Researcher: The target is a DUF3888 domain-containing protein from Paenibacillaceae, with this sequence: MKKIIIADFLTVALSLLSPMQSNAETSYHTPHEDSEELRLQDMLMNFLNPYMNDAVRDYYQRLLLEPPLVYPYFVDVVDSKRINGFRGFILSITLDVTPVVGSHISVGEDRLTFEISAGPEVKLVNYTHLKTYELPPHWQDIVKKPVK

The starting design is a 64-residue minibinder: MNPNSRKARLARFEKLQAKFYKKWLELGGEEIEDLSDFDKAELAEFPGFPEGFREYMRYAKAKQ

A model of the two together, with the target as the first chain:
Amino acid sequence: MKKIIIADFLTVALSLLSPMQSNAETSYHTPHEDSEELRLQDMLMNFLNPYMNDAVRDYYQRLLLEPPLVYPYFVDVVDSKRINGFRGFILSITLDVTPVVGSHISVGEDRLTFEISAGPEVKLVNYTHLKTYELPPHWQDIVKKPVK
Amino acid sequence: MNPNSRKARLARFEKLQAKFYKKWLELGGEEIEDLSDFDKAELAEFPGFPEGFREYMRYAKAKQ
């Protein structure tokens, strides 16, 4: 029992290190200071969290028996844009996320683009799978078998 | 390194996870119910983690 739990924990730590290495090559818009911008980004991530979870569930539902989740503290902002002219209120945001199962076992890295407009309306307009992480040995039973 | 990047946050998360694992071992594999020994600021950064850790340990025990 303790050996199995320890082995799973060591594998989880290695999985976490992989996402850190992958992210080193992407330029993110994350302030170094606790600034108004950082606080506004964090507030936005809290509001986007249900939509991020829906997006990853829809992507992973044919791959995993347990749907992964996105926590707002495992998100980086890649880019944001105003879509519709000077001070138009249709905006997009592109995020890199690390979805997890269980406590915090990383399953992959994914890039999501949402359009945000009046309503409020939040629409997923792009989903790009960036990386798949191998799950620890004792989590392999949640991997769905290929469909013939 | 930017302390607010996902990379830095994941590194801090790993350290918090290791602290919880150490406490779990000290309790002889019993659930951690008293959080007073942990830094409140660290817990506040990862608000779902304590419950997530308990659920993970229950899952691992059930798989024995």

What is the site like?

Modeller: It combines loops, strands and helices, offering aromatic rings, acidic side chains and exposed backbone. The starting design has no reliable pose there. All structures and binding effects here are computed predictions, not laboratory measurements.

Researcher: What does Ser5Val do in the binder's opening loop?

Modeller: Ser5 has no assignable contacts. Predicted affinity decreases, so the start remains the best design so far. The mutant also lacks a dependable pose, leaving the cause unclear.

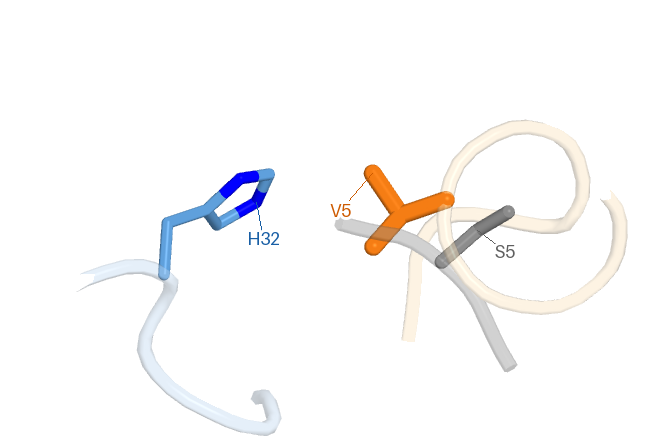
Ser5Val near target His32, with the old binder overlaid on the new pose, the old side chain gray, the new orange and the target blue. These views use one predicted model apiece and draw its polar contacts as dashes; the text counts only contacts that most of the models share.

Researcher: And Lys7Ala in helix 1 with Tyr56Asp in helix 3?

Modeller: Neither old residue has a defined partner. Predicted affinity is about unchanged, and the pair is dropped. A pose does emerge: Ala7 grazes target Met20, while Asp56 rests against target Gly102 and Ser103 and hydrogen-bonds to Ser103 and Trp139.

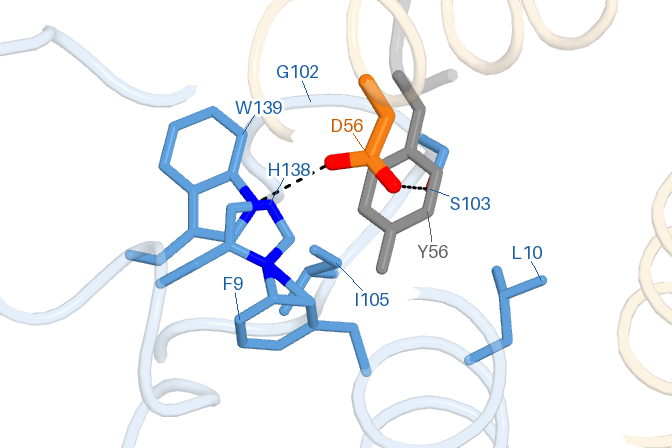
Tyr56Asp with target residues including Gly102, Ser103 and Trp139.

Researcher: What if Tyr56Asp comes with Tyr59Arg, also in helix 3?

Modeller: Both tyrosines lack assignable contacts in the start. The modelled interface improves, making this the best design so far. Asp56 lies against target Phe9 and Ser103 and hydrogen-bonds to Ser103 and Trp139. Arg59 forms salt bridges with target Glu66 and Asp141 and leans on Trp139. The pair plausibly suits these hydrogen-bond donors and acids.

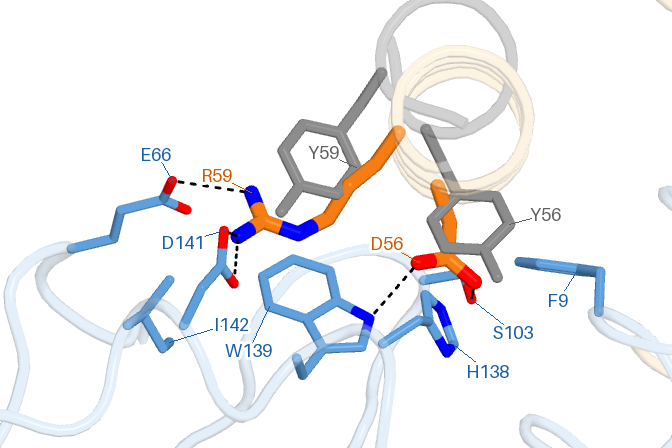
Tyr56Asp and Tyr59Arg with target residues including Glu66, Ser103, Trp139 and Asp141.

Researcher: From there, what about Phe49Tyr with Asp56Tyr?

Modeller: Phe49, in helix 3, contacts target His104, and Asp56 makes those hydrogen bonds. The pair is predicted to diminish binding and is discarded. No reliable pose remains. Losing the small carboxylate may be responsible, since the start also has Tyr56 and no settled pose, but neither substitution is isolated.

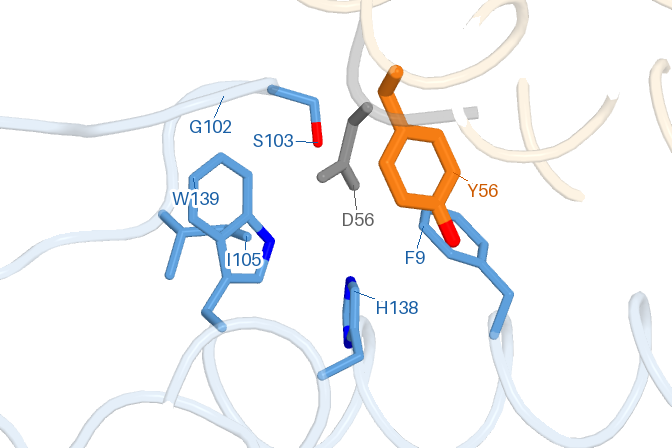
Asp56Tyr overlaid on the earlier pose, near target Ser103 and Trp139.

Researcher: How about Gly28Ser with Lys61Arg?

Modeller: Neither Gly28, in a loop, nor Lys61, in helix 3, touches the target consistently. The predicted effect is neutral, so neither substitution stays. Ser28 brushes target Lys2 and Arg61 meets target Met1, apparently adding little.

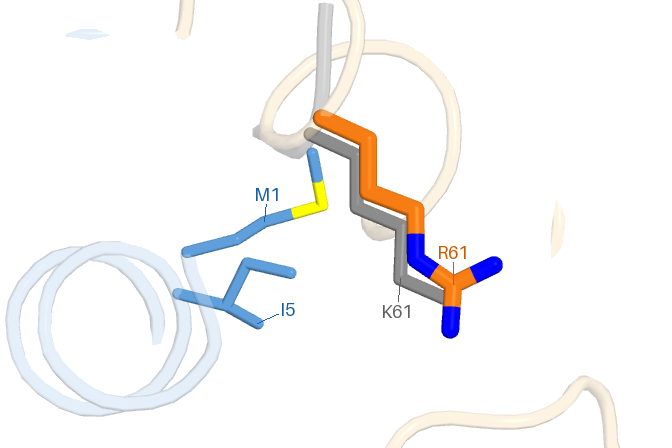
Lys61Arg with target Met1 and Ile5.

Researcher: And Leu10Met in helix 1?

Modeller: Leu10 sits against target Phe74. Predicted affinity holds roughly level, and leucine stays. Methionine meets the same ring, suggesting that either hydrophobic side chain serves.

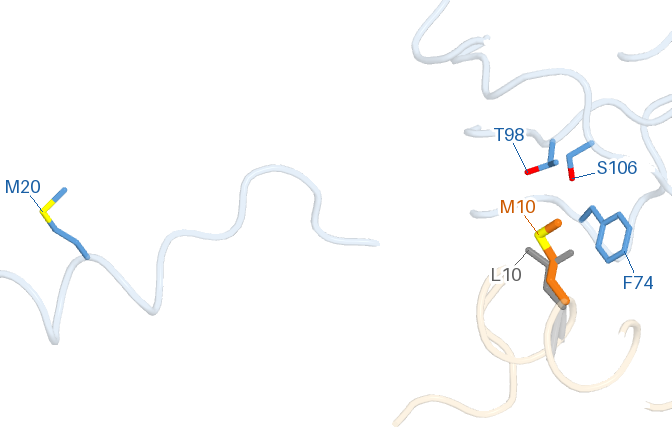
Leu10Met with target Met20, Phe74, Thr98 and Ser106.

Researcher: What happens with Phe49Asp and Lys61Arg?

Modeller: Phe49 rests on target His104, while Lys61 has no regular partner. Modelled binding hardly changes, and the pair is not kept. Asp49 hydrogen-bonds to His104, and Arg61 remains unengaged. Binder Arg9 and Phe13 gain contacts with target Phe74 and Ser103, respectively. These gains may offset the lost aromatic packing.

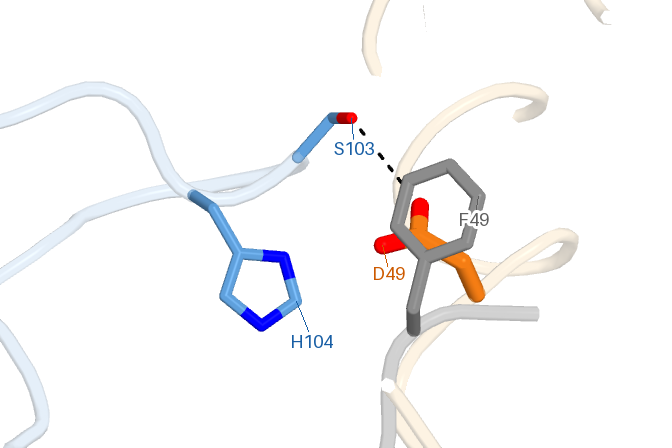
Phe49Asp with target Ser103 and His104.

Researcher: What about Gln17Arg in helix 1 with Gly52Ala in helix 3?

Modeller: Gln17 hydrogen-bonds to the backbone of target Ser103, and Gly52 skims target Gly102 and Ser103. Predicted affinity increases greatly, and this mutant becomes the best design so far. Arg17 lies against Ser103 and bonds to the backbones of target Ser103 and His104. Ala52 lightly touches target Tyr71, Gly102 and His104. The backbones of binder Gly48 and Phe49 gain hydrogen bonds to target Tyr73, and Asp56 settles against Gly102. Alanine may steady the helix, but the substitutions' contributions cannot be separated.

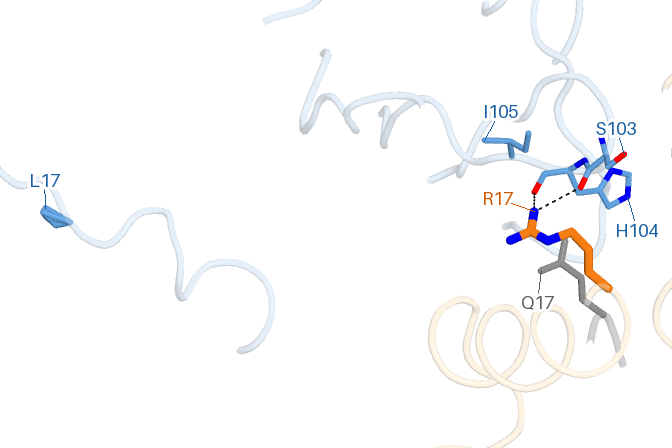
Gln17Arg with target Leu17, Ser103, His104 and Ile105.

Researcher: And Arg6Ile with Phe49Asn?

Modeller: Arg6, in helix 1, forms salt bridges with target Asp76 and Glu109, hydrogen-bonds to Tyr28, Thr98 and the Asp96 backbone, and nestles against Phe74 and the neighbouring strands. Phe49 contacts target Tyr73, Ser103 and His104. The modelled interface deteriorates sharply, so both old residues stay. The mutant has no trustworthy pose. Isoleucine cannot reproduce arginine's polar network, the likelier cause given that position 49 tolerates aspartate in an earlier design.

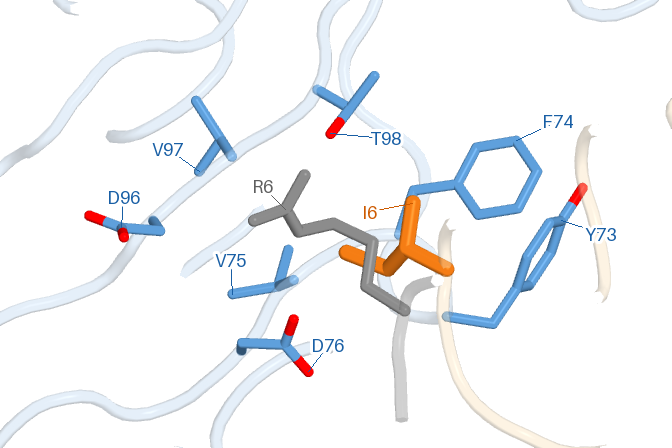
Arg6Ile with target residues including Phe74, Asp76, Asp96 and Thr98.

Researcher: What do Ser5Asp and Arg59Phe do together?

Modeller: Ser5 grazes target Thr30 and Asp76, while Arg59 pairs with target Glu66 and contacts Trp139. Expected affinity is about the same, and neither substitution is adopted. Asp5 sits near the like-charged Asp76, Phe59 has no lasting contact, and binder Asn4 loses its packing against target Leu38. The contacts do not explain this tolerance, though Arg59 appears dispensable here.

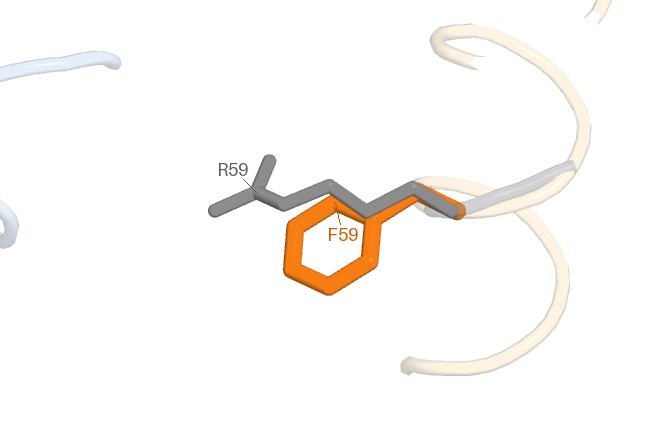
Arg59Phe, with the old binder overlaid on the new pose and no target residue close enough to draw.

Researcher: How does Asn4His with Phe49Leu fare?

Modeller: Asn4, in the opening loop, hydrogen-bonds to the backbones of target Pro31 and His32 and touches Leu38. Phe49 still contacts target Tyr73, Ser103 and His104. The predicted effect is strongly negative, and the pair is dropped. The pose becomes uncertain. Histidine may fit asparagine's hydrogen-bond geometry poorly, although leucine could also contribute.

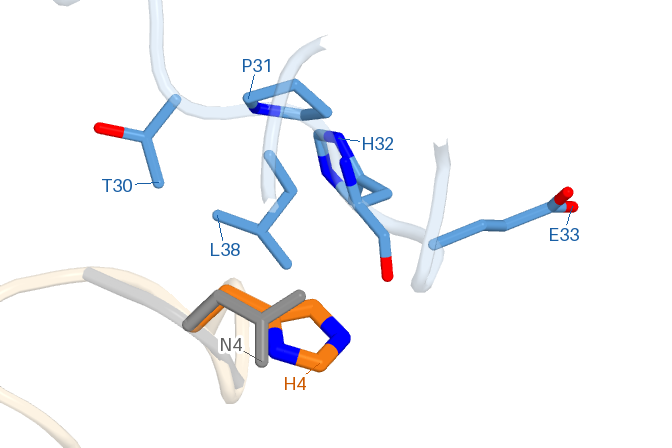
Asn4His overlaid on the earlier pose, near target Pro31, His32 and Leu38.

Researcher: And Arg9Trp with Gly48Gln?

Modeller: Arg9, in helix 1, lies against target Tyr73, which also hydrogen-bonds to the Gly48 backbone in helix 3. This mutant is expected to reduce affinity substantially and is set aside. Trp9 contacts target Tyr73 and Phe74, while Gln48 only brushes Tyr71. Binder Pro47 loses its packing on Tyr73, positions 48 and 49 lose their backbone bonds to it, and Arg17 stops packing against target Ser103. New contacts from Asp56 to target Trp139 and Arg59 to target His138 apparently cannot compensate.

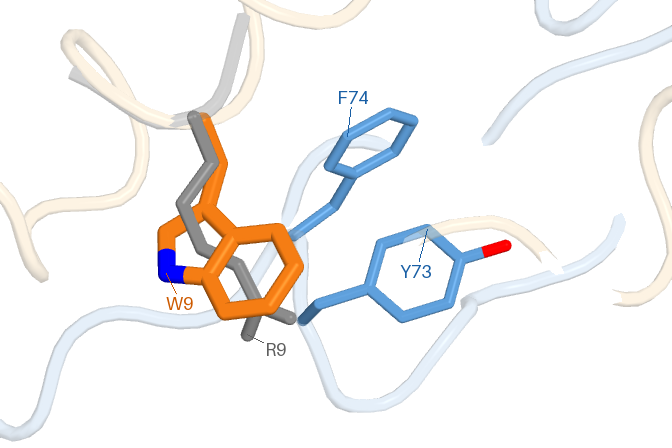
Arg9Trp near target Tyr73 and Phe74, with the old binder overlaid on the new pose.

Researcher: What about Arg9Phe alone?

Modeller: Arg9 again starts against target Tyr73. Predicted affinity decreases steeply, so arginine stays. Phe9 touches Tyr73 and Phe74, and helix 3 gains contacts with target His138 and Trp139. However, Phe49 loses its backbone bond to Tyr73, and Asn4 and Arg6 lose packing against target Leu38 and Val97, respectively. Both aromatic replacements suggest that a ring here shifts the binder unfavorably.

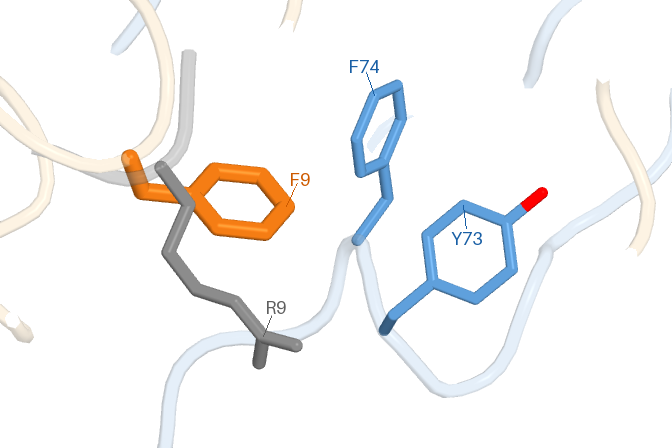
Arg9Phe near target Tyr73 and Phe74, with the old binder overlaid on the new pose.

Researcher: And Arg17Pro?

Modeller: Arg17 contacts target Ser103 and bonds to the backbone there and at His104. The substitution is predicted to boost binding, giving a new best design so far. Pro17 merely grazes Ser103, so arginine's hydrogen bonds seem unnecessary. The contacts do not explain the gain, and proline usually strains a helix.

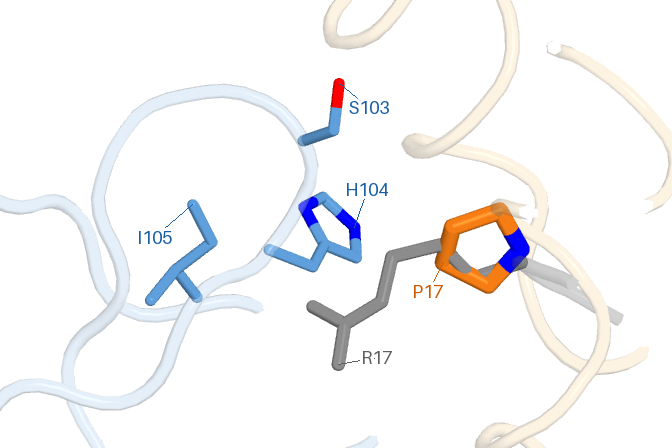
Arg17Pro with target Ser103, His104 and Ile105.

Researcher: What does Glu45Asp do in helix 2?

Modeller: Glu45 only skims target Tyr73. The modelled interface deteriorates markedly, and glutamate is retained. Asp45 has no consistent partner, Asn4 leaves target Leu38, and Arg9 and Asp56 lose hydrogen bonds to the backbones of target Tyr73 and Ser103, respectively. Aspartate is shorter and less suited to helices, so it may disturb the binder's shape.

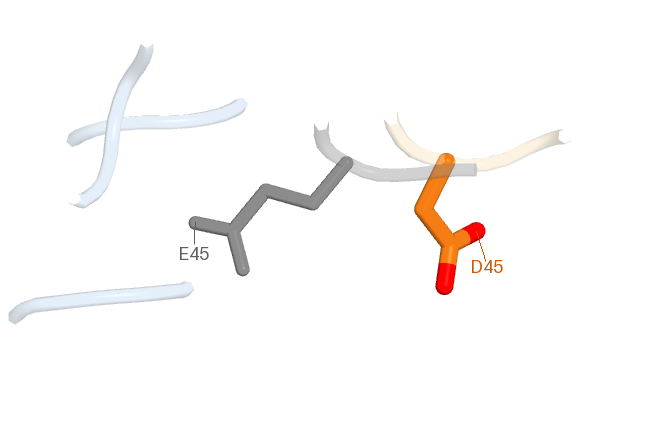
Glu45Asp, with the old binder overlaid on the new pose and no target residue near enough to show.

Researcher: And Pro47Phe?

Modeller: Pro47, in the loop before helix 3, rests on target Tyr73. The substitution is expected to reduce affinity greatly and is not kept. No dependable pose remains. Proline's rigidity may help present the next two backbone positions to Tyr73.

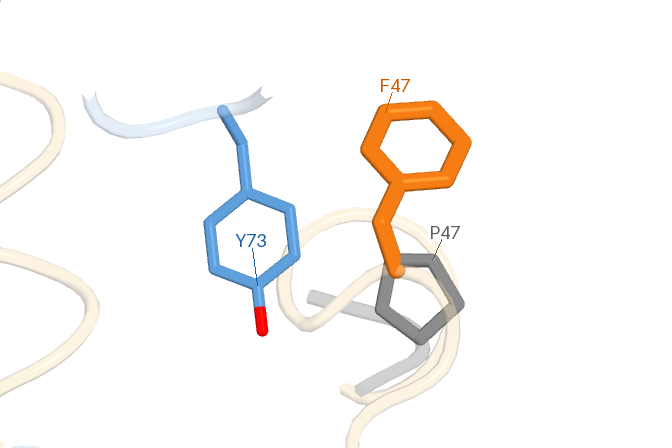
Pro47Phe overlaid on the earlier pose, beside target Tyr73.

Researcher: Which design ranks highest overall?

Modeller: The one carrying Gln17Pro, Gly52Ala, Tyr56Asp and Tyr59Arg relative to the start. Its predicted binding is far better, with a confidently modelled interface: MNPNSRKARLARFEKLPAKFYKKWLELGGEEIEDLSDFDKAELAEFPGFPEAFREDMRRAKAKQ

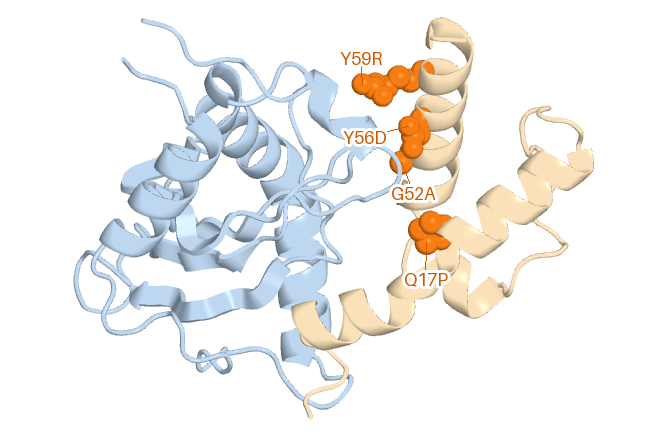
The final complex, with the target pale blue, the binder pale orange and side chains differing from the start as orange spheres.

Researcher: So what does this target want from a binder?

Modeller: The predictions favor arginine at binder position 6, reaching target Asp76 and Glu109, and asparagine at 4, bonding to the target's backbone, though neither is tested alone. Target Tyr73 and Phe74 are covered by binder Arg9, Leu10, Phe13, Phe46 and Pro47, with backbone bonds to Tyr73 from Gly48 and Phe49. Position 10 also accepts methionine.

Beside target Ser103, they favor a small hydrogen-bond acceptor, Asp56, along with Pro17 and possibly Ala52. Binder Arg59 and Lys63 complement the target's Glu66 and Asp141 patch, although Arg59 appears replaceable.

They argue against aromatic rings at 9 and 47, valine at 5, aspartate at 45 and probably tyrosine at 56. Even a conservative substitution at a lightly contacting position can cost predicted affinity, so the whole interface deserves checking after each change.